# Designing a minibinder against the archaeal protein KGY68_00680

The target is the UPF0251 protein KGY68_00680, from Archaea.

Target sequence: MPRRRRGKRRGRRRGKRRVAKVPDKRVFSPESDEETPTISLKVEEVEALRLVDRENLTQEEAAGEMGVCRKTLWNDLKSARKKVAEALTEGKTIRIEGGSYSLK

Starting binder: MDEEELEEMAEALRDTAKKLVSKYLGDGDFTAKVKVTDDGSIEIKFKLKNLDSPEVRAFIAFIEAYFSDS

Backbone model:
Amino acid sequence: MPRRRRGKRRGRRRGKRRVAKVPDKRVFSPESDEETPTISLKVEEVEALRLVDRENLTQEEAAGEMGVCRKTLWNDLKSARKKVAEALTEGKTIRIEGGSYSLK
Amino acid sequence: MDEEELEEMAEALRDTAKKLVSKYLGDGDFTAKVKVTDDGSIEIKFKLKNLDSPEVRAFIAFIEAYFSDS
């Protein structure tokens, strides 16, 4: 009976594994990564997408969940949707940044 | 910022993009790669497959017009 493995990556706490200069993604080849433009998406923009487009809350409900007024939620949602569409259609990389606020 | 929190947000974004693609293309070929950058940020790259097909090109044009006001 094989022993249980708790996380496979059990010893690689070198803290700099990304500098292997190859973001050897397990999905497909990394050579398509060399010059991908990025789009910055804020944490609140991601949350707006999750609540409205993934969880199907109304904008009023999502604004309540995020603790913001409806206009703020709508602006976040509009910005987020535009960025996702751009990333999908132009092959850009989304980078999640600026995400320092309380989660509910 | 906790790396695990960033990954959860990346997965939510991946799910949102996947739902958008599936809503218009069915089981369209769409992949997402996630990585952590040197400064601890999360990057997500989406790729649509079969870009030469008329259906995928029509979807791209529709999405660009619908979500982009430029």

Every structure and outcome here is a computer prediction, not a laboratory measurement.

## The binder's first helix and third strand

The first mutant changes A to T at position 12, and it is predicted to bind more strongly. Alanine rests only on the target's R50, while threonine also reaches V46, L49 and R54 and hydrogen-bonds to R54. Its methyl and hydroxyl groups probably suit this half greasy, half polar spot. This becomes the running best.

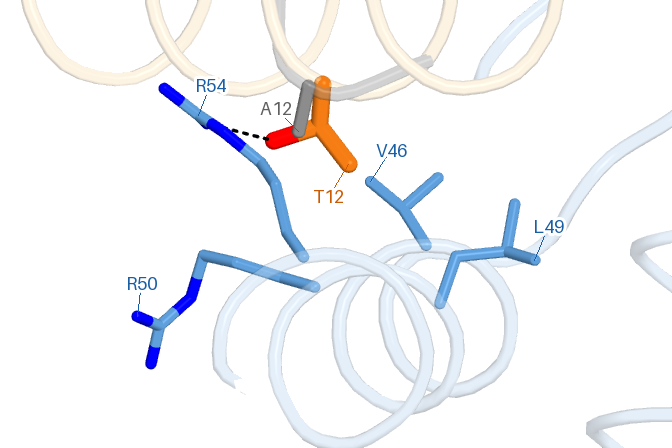
A to T at position 12 beside target V46, L49, R50 and R54, with the old side chain gray, the new one orange and target residues blue. In every panel, a dashed line is a polar contact in that particular model; some don't hold up in repeat predictions, and the text doesn't count them.

Carrying K to P at position 45, the binder is expected to attach far less firmly. The lysine only grazes the target's T36 and G91 to T93, yet the mutant has no reliable placement. Proline restricts the backbone, which this version of the third strand may tolerate poorly. The edit is dropped.

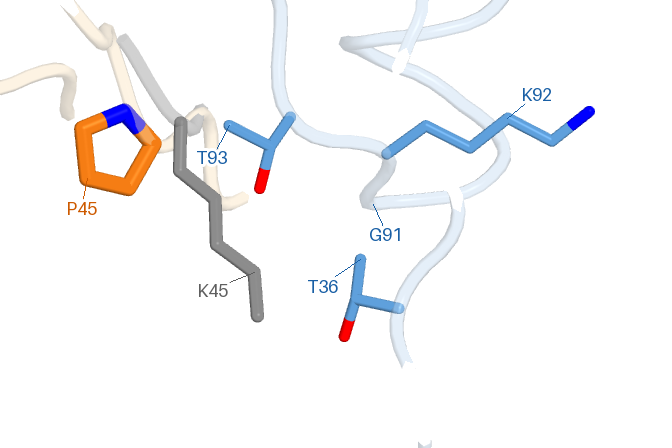
K to P at position 45, overlaid on the earlier pose near target T36 and G91 to T93.

With D to Q at position 15, L to V at 48 and I to A at 60, predicted affinity is lost. Neutral Q15 cannot keep aspartate's salt bridge to the target's R54, while the smaller V48 and A60 still meet target L88 and T89. No single edit can be blamed, and none is kept.

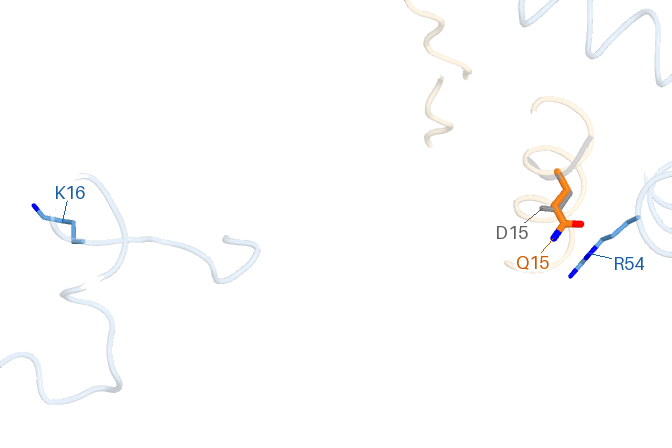
D to Q at position 15, with target K16 and R54.

Next come A to Y at position 10, T to W at 16 and K to E at 33. The modelled effect on affinity is strongly detrimental, with no dependable pose. Of these, only T16 had a steady contact, with the target's V84, and tryptophan may be too bulky there. The running best stands.

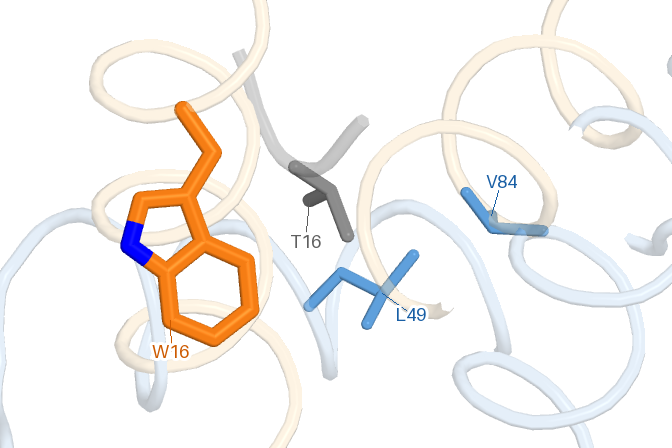
T to W at position 16, overlaid on the earlier pose near target L49 and V84.

## The second helix and the target's R81 to T89

Together, F to W at position 30, K to R at 35 and I to V at 63 seem to enhance predicted affinity. V63 keeps isoleucine's hold on the target's A85 and T89, W30 loosens against target L88, and position 35 stays out of steady contact. These contacts don't explain the gain, but all three edits carry forward.

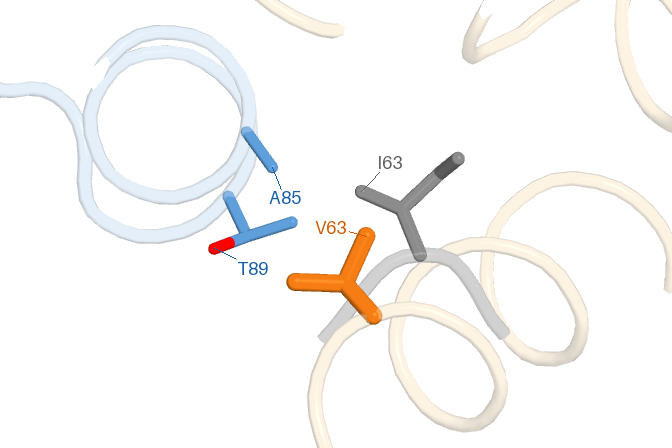
I to V at position 63, with target A85 and T89.

The mutant with S to E at position 41, K to R at 47 and F to L at 67 loses much of its predicted affinity and has no credible pose. S41 and K47 made little or no contact, but F67 lay across the target's R81, K82 and A85. Leucine may cover those long side chains less well than a flat ring. The edits are discarded.

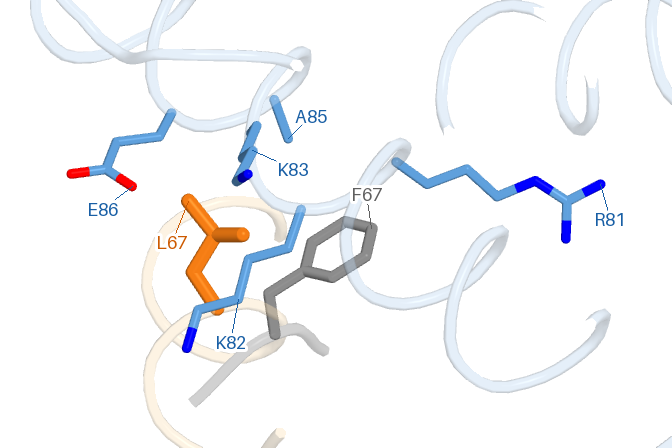
F to L at position 67, overlaid on the earlier pose near target R81 to K83, A85 and E86.

A mutant with E to R at position 11, V to T at 63 and F to E at 67 is predicted to bind far less strongly. It too cannot be placed reliably, and is set aside. Positive charge replaces a glutamate beside the target's R54, and polar groups replace the hydrophobic ones on target A85. Either could hurt.

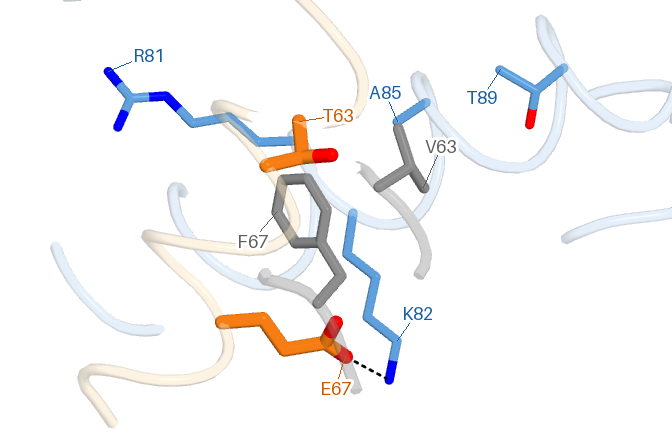
F to E at position 67 and V to T at 63, with target R81, K82, A85 and T89.

## The R54 region and the strand pairing

Carrying M to V at position 1, E to R at 11 and K to R at 19, the binder is expected to attach less firmly. Position 1 has no steady contact, and R19 keeps lysine's hydrogen bond to the backbone of the target's D53. R11 sits close to target R54, making repulsion a plausible cause. Nothing carries forward.

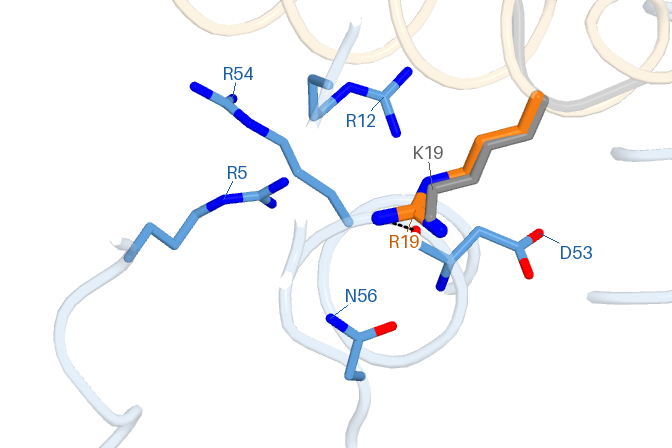
K to R at position 19, with target R5, R12, D53, R54 and N56.

As a result of S to T at position 41, I to L at 42 and I to V at 44, affinity is gained in the prediction. T41 settles against the target's R95, which serine only brushed. L42 and V44 preserve the backbone hydrogen bonds to target I96 and I94, though V44 gives up side-chain contact with I94. The credit cannot be divided, and this is the new running best.

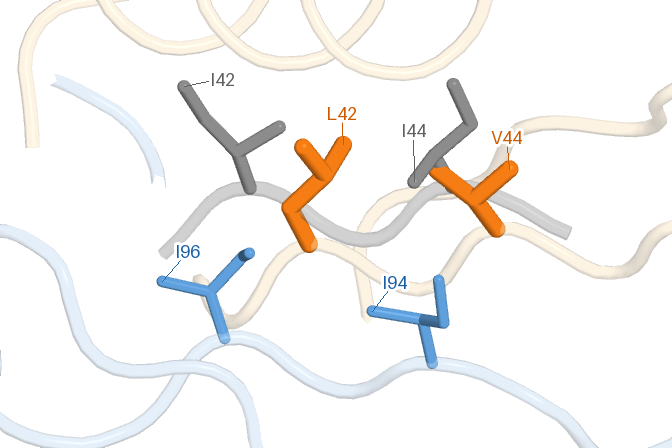
I to L at position 42 and I to V at 44, with target I94 and I96.

For L to Y at position 20 with V to E at 44, the computed effect on affinity is detrimental. Y20 adds the target's L88 to leucine's contacts with V84 and A85, but the binder shifts and its T16 loses a hydrogen bond to target D53. E44 keeps the backbone pairing, yet its charge may sit badly near the target's oily I94. Both edits are dropped.

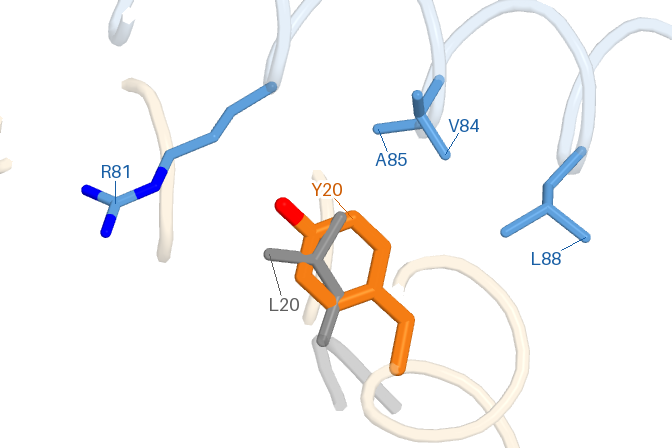
L to Y at position 20, with target R81, V84, A85 and L88.

Changing E to L at position 8 seems to leave predicted affinity intact. The salt bridge to the target's R50 goes, and leucine lies against R50 and R54 instead. Packing along the arginines may make up for the lost charge pair. The running best keeps E8.

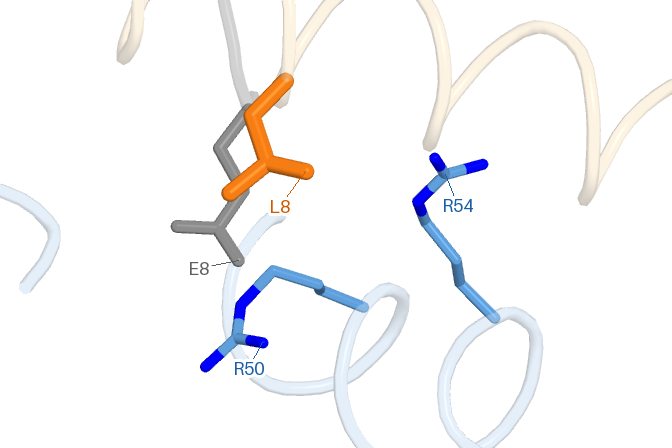
E to L at position 8, with target R50 and R54.

With L to F at position 13, the binder loses a great deal of predicted affinity. Leucine touches the target's L41, and phenylalanine also reaches V46, V84, I94 and I96. But the pose moves, pulling binder M9 and T12 off target V46 and binder A17 off target L88. The ring probably acts as a wedge, and L13 stays.

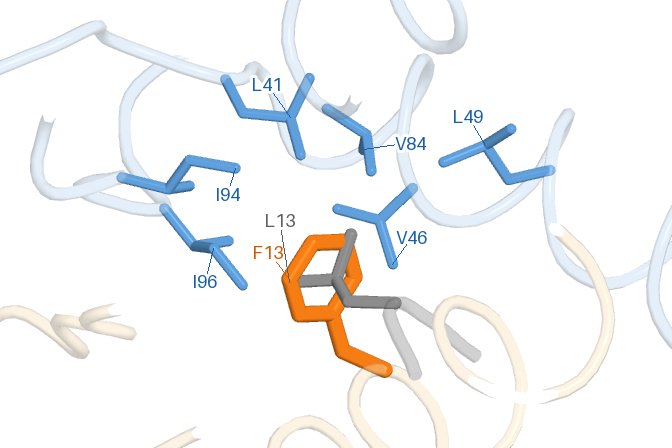
L to F at position 13, with target L41, V46, L49, V84, I94 and I96.

The mutant with E to D at position 8 is predicted to bind about as strongly as the running best. The salt bridge moves from the target's R50 to R54, apparently an even trade at a tolerant position. The edit is not kept.

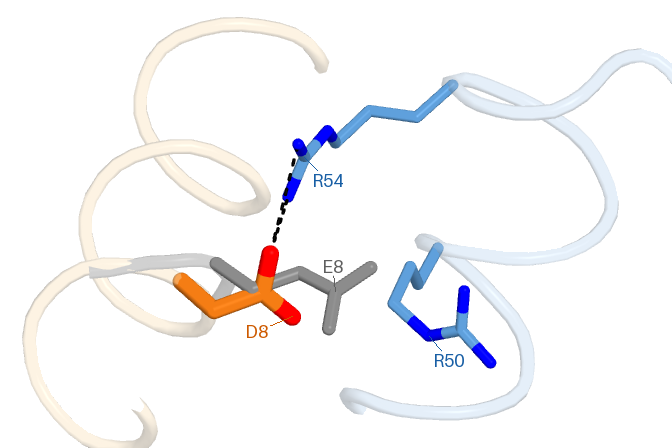
E to D at position 8, with target R50 and R54.

Carrying L to W at position 42, V to Y at 44 and F to Y at 59, the binder is expected to attach much less firmly. W42 loses the backbone bond to the target's I96, Y44 presses on I94 and I96, and Y59 keeps T89 but leaves L88. The pose shifts, suggesting that large rings crowd the paired strands. All three are dropped.

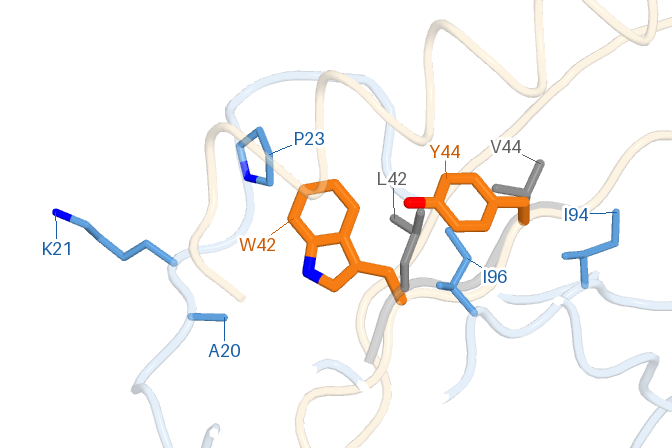
L to W at position 42 and V to Y at 44, with target A20, K21, P23, I94 and I96.

## The patch around L88 and the edges of the interface

With T to A at position 12, A to L at 17 and F to I at 46, much predicted affinity is lost. A12 gives up threonine's packing, and L17 meets the target's V84 instead of L88. F46 spanned target V84, A87, L88 and I94, whereas isoleucine reaches only L88. The binder shifts, probably with its anchors weakened, and the running best stands.

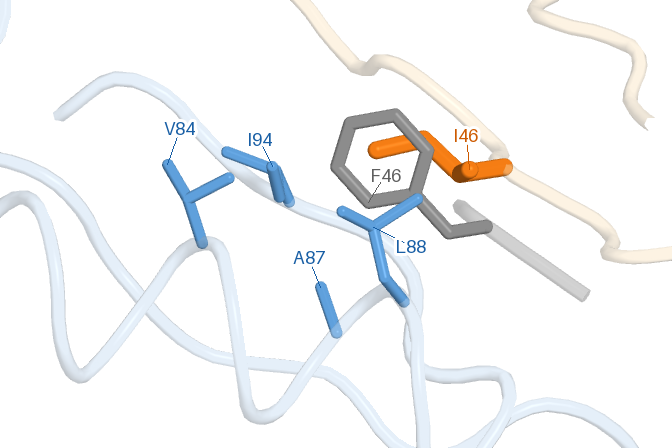
F to I at position 46, with target V84, A87, L88 and I94.

The next edits are R to M at position 35, E to A at 43 and L to Y at 48. Their modelled effect on affinity is severely detrimental, leaving no trustworthy pose. R35 had no steady contact, but alanine cannot replace E43's salt bridge to the target's R95, and tyrosine may overfill leucine's place on target L88. None is retained.

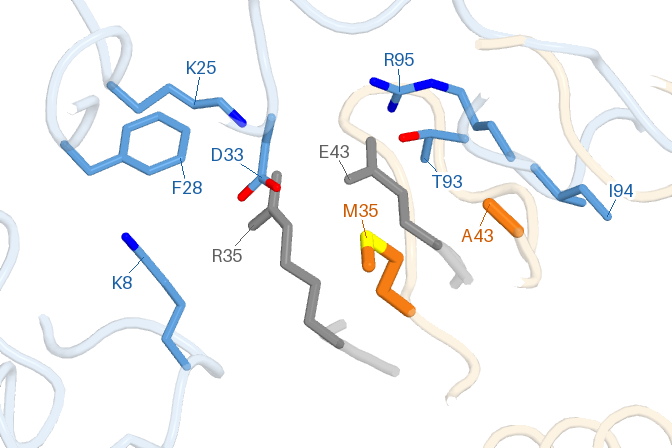
E to A at position 43 and R to M at 35, overlaid on the earlier pose near target K8, K25, F28, D33 and T93 to R95.

Combining L to A at position 13, I to T at 60 and D to W at 69 seems to diminish predicted affinity sharply, again without a reliable pose. The old residues touched the target's L41, T89 and, faintly, K78, respectively. Alanine may leave a hollow at 13, though that edit is not isolated. The set is discarded.

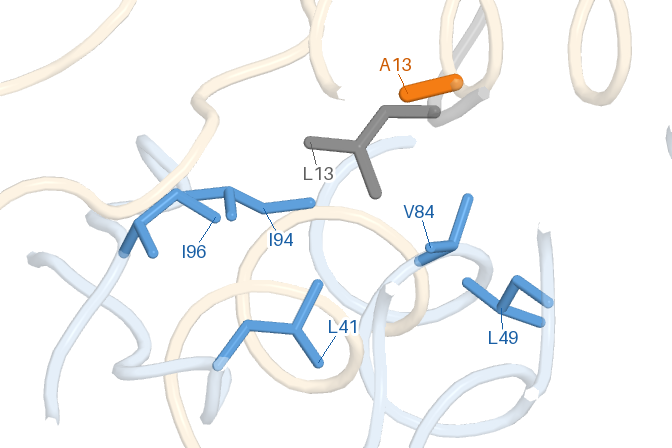
L to A at position 13, overlaid on the earlier pose near target L41, L49, V84, I94 and I96.

The mutant with K to P at position 45, I to K at 60 and S to Q at 70 gains predicted affinity. P45 trades a hydrogen bond to the target's T36 for packing on D33 and T93, and binder F46 gains a backbone bond to target K92. K60 still meets target T89, while Q70 newly hydrogen-bonds to target K78. Proline fared badly alone in an earlier background, so its effect appears to depend on context. All three carry forward.

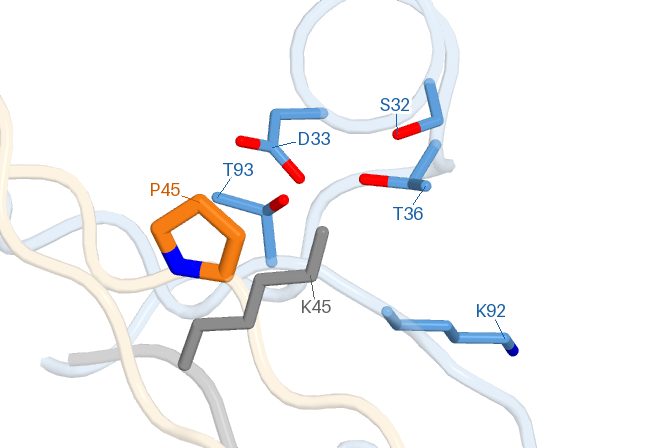
K to P at position 45, with target S32, D33, T36, K92 and T93.

The mutant with D to T at position 15 and V to P at 34 is predicted to bind more strongly. T15 stays against the target's R54 without a salt bridge, so that charge pair looks dispensable. Valine only skimmed target F28, but P34 nestles against it and forms a backbone bond with target S29. Binder L6 and E7 also reach F28. Both edits are kept.

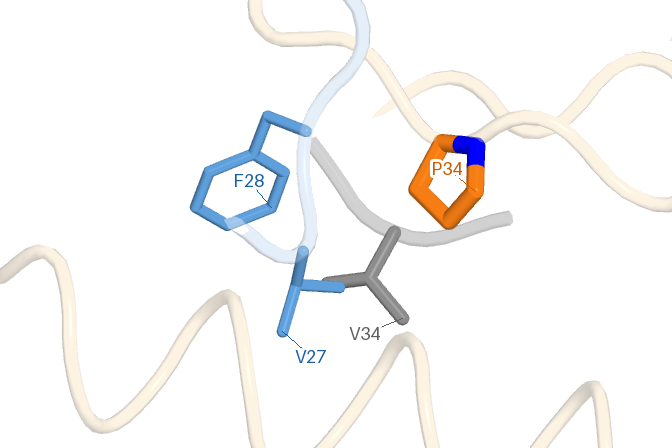
V to P at position 34, with target V27 and F28.

## What this target wants

That last mutant is the best overall, predicted to bind far more strongly than the starting design.

Final binder: MDEEELEEMAETLRTTAKKLVSKYLGDGDWTAKPRVTDDGTLEVPFKLKNLDSPEVRAFKAFVEAYFSDQ

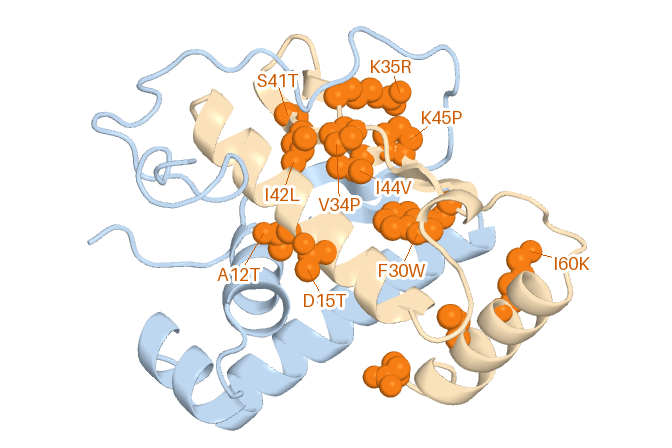
The final complex, with the target pale blue, the binder pale orange and side chains that differ from the start as orange spheres.

The predictions favor a binder strand whose backbone at 42, 44 and 46 pairs with the target's I96, I94 and K92. Modest aliphatic side chains suit 42 and 44, with glutamate at 43 facing target R95.

On the first helix, they favor threonine at 12, bridging the target's V46, L49 and R54, a medium-sized leucine at 13, and threonine at 16 near target D53. The target's surface from R81 to T89 is covered by binder F46, L48, F59, V63 and F67. At the edges, the best design sets P34 against target F28 and Q70 against target K78, while position 8 is forgiving.

The predictions disfavor a ring at 13 and, less certainly because these edits came in groups, bulk at 16, 42 or 44, charge at 44, arginine at 11 and loss of the rings at 46 or 67. Extra contacts from one side chain count for little if they push the rest of the binder out of place.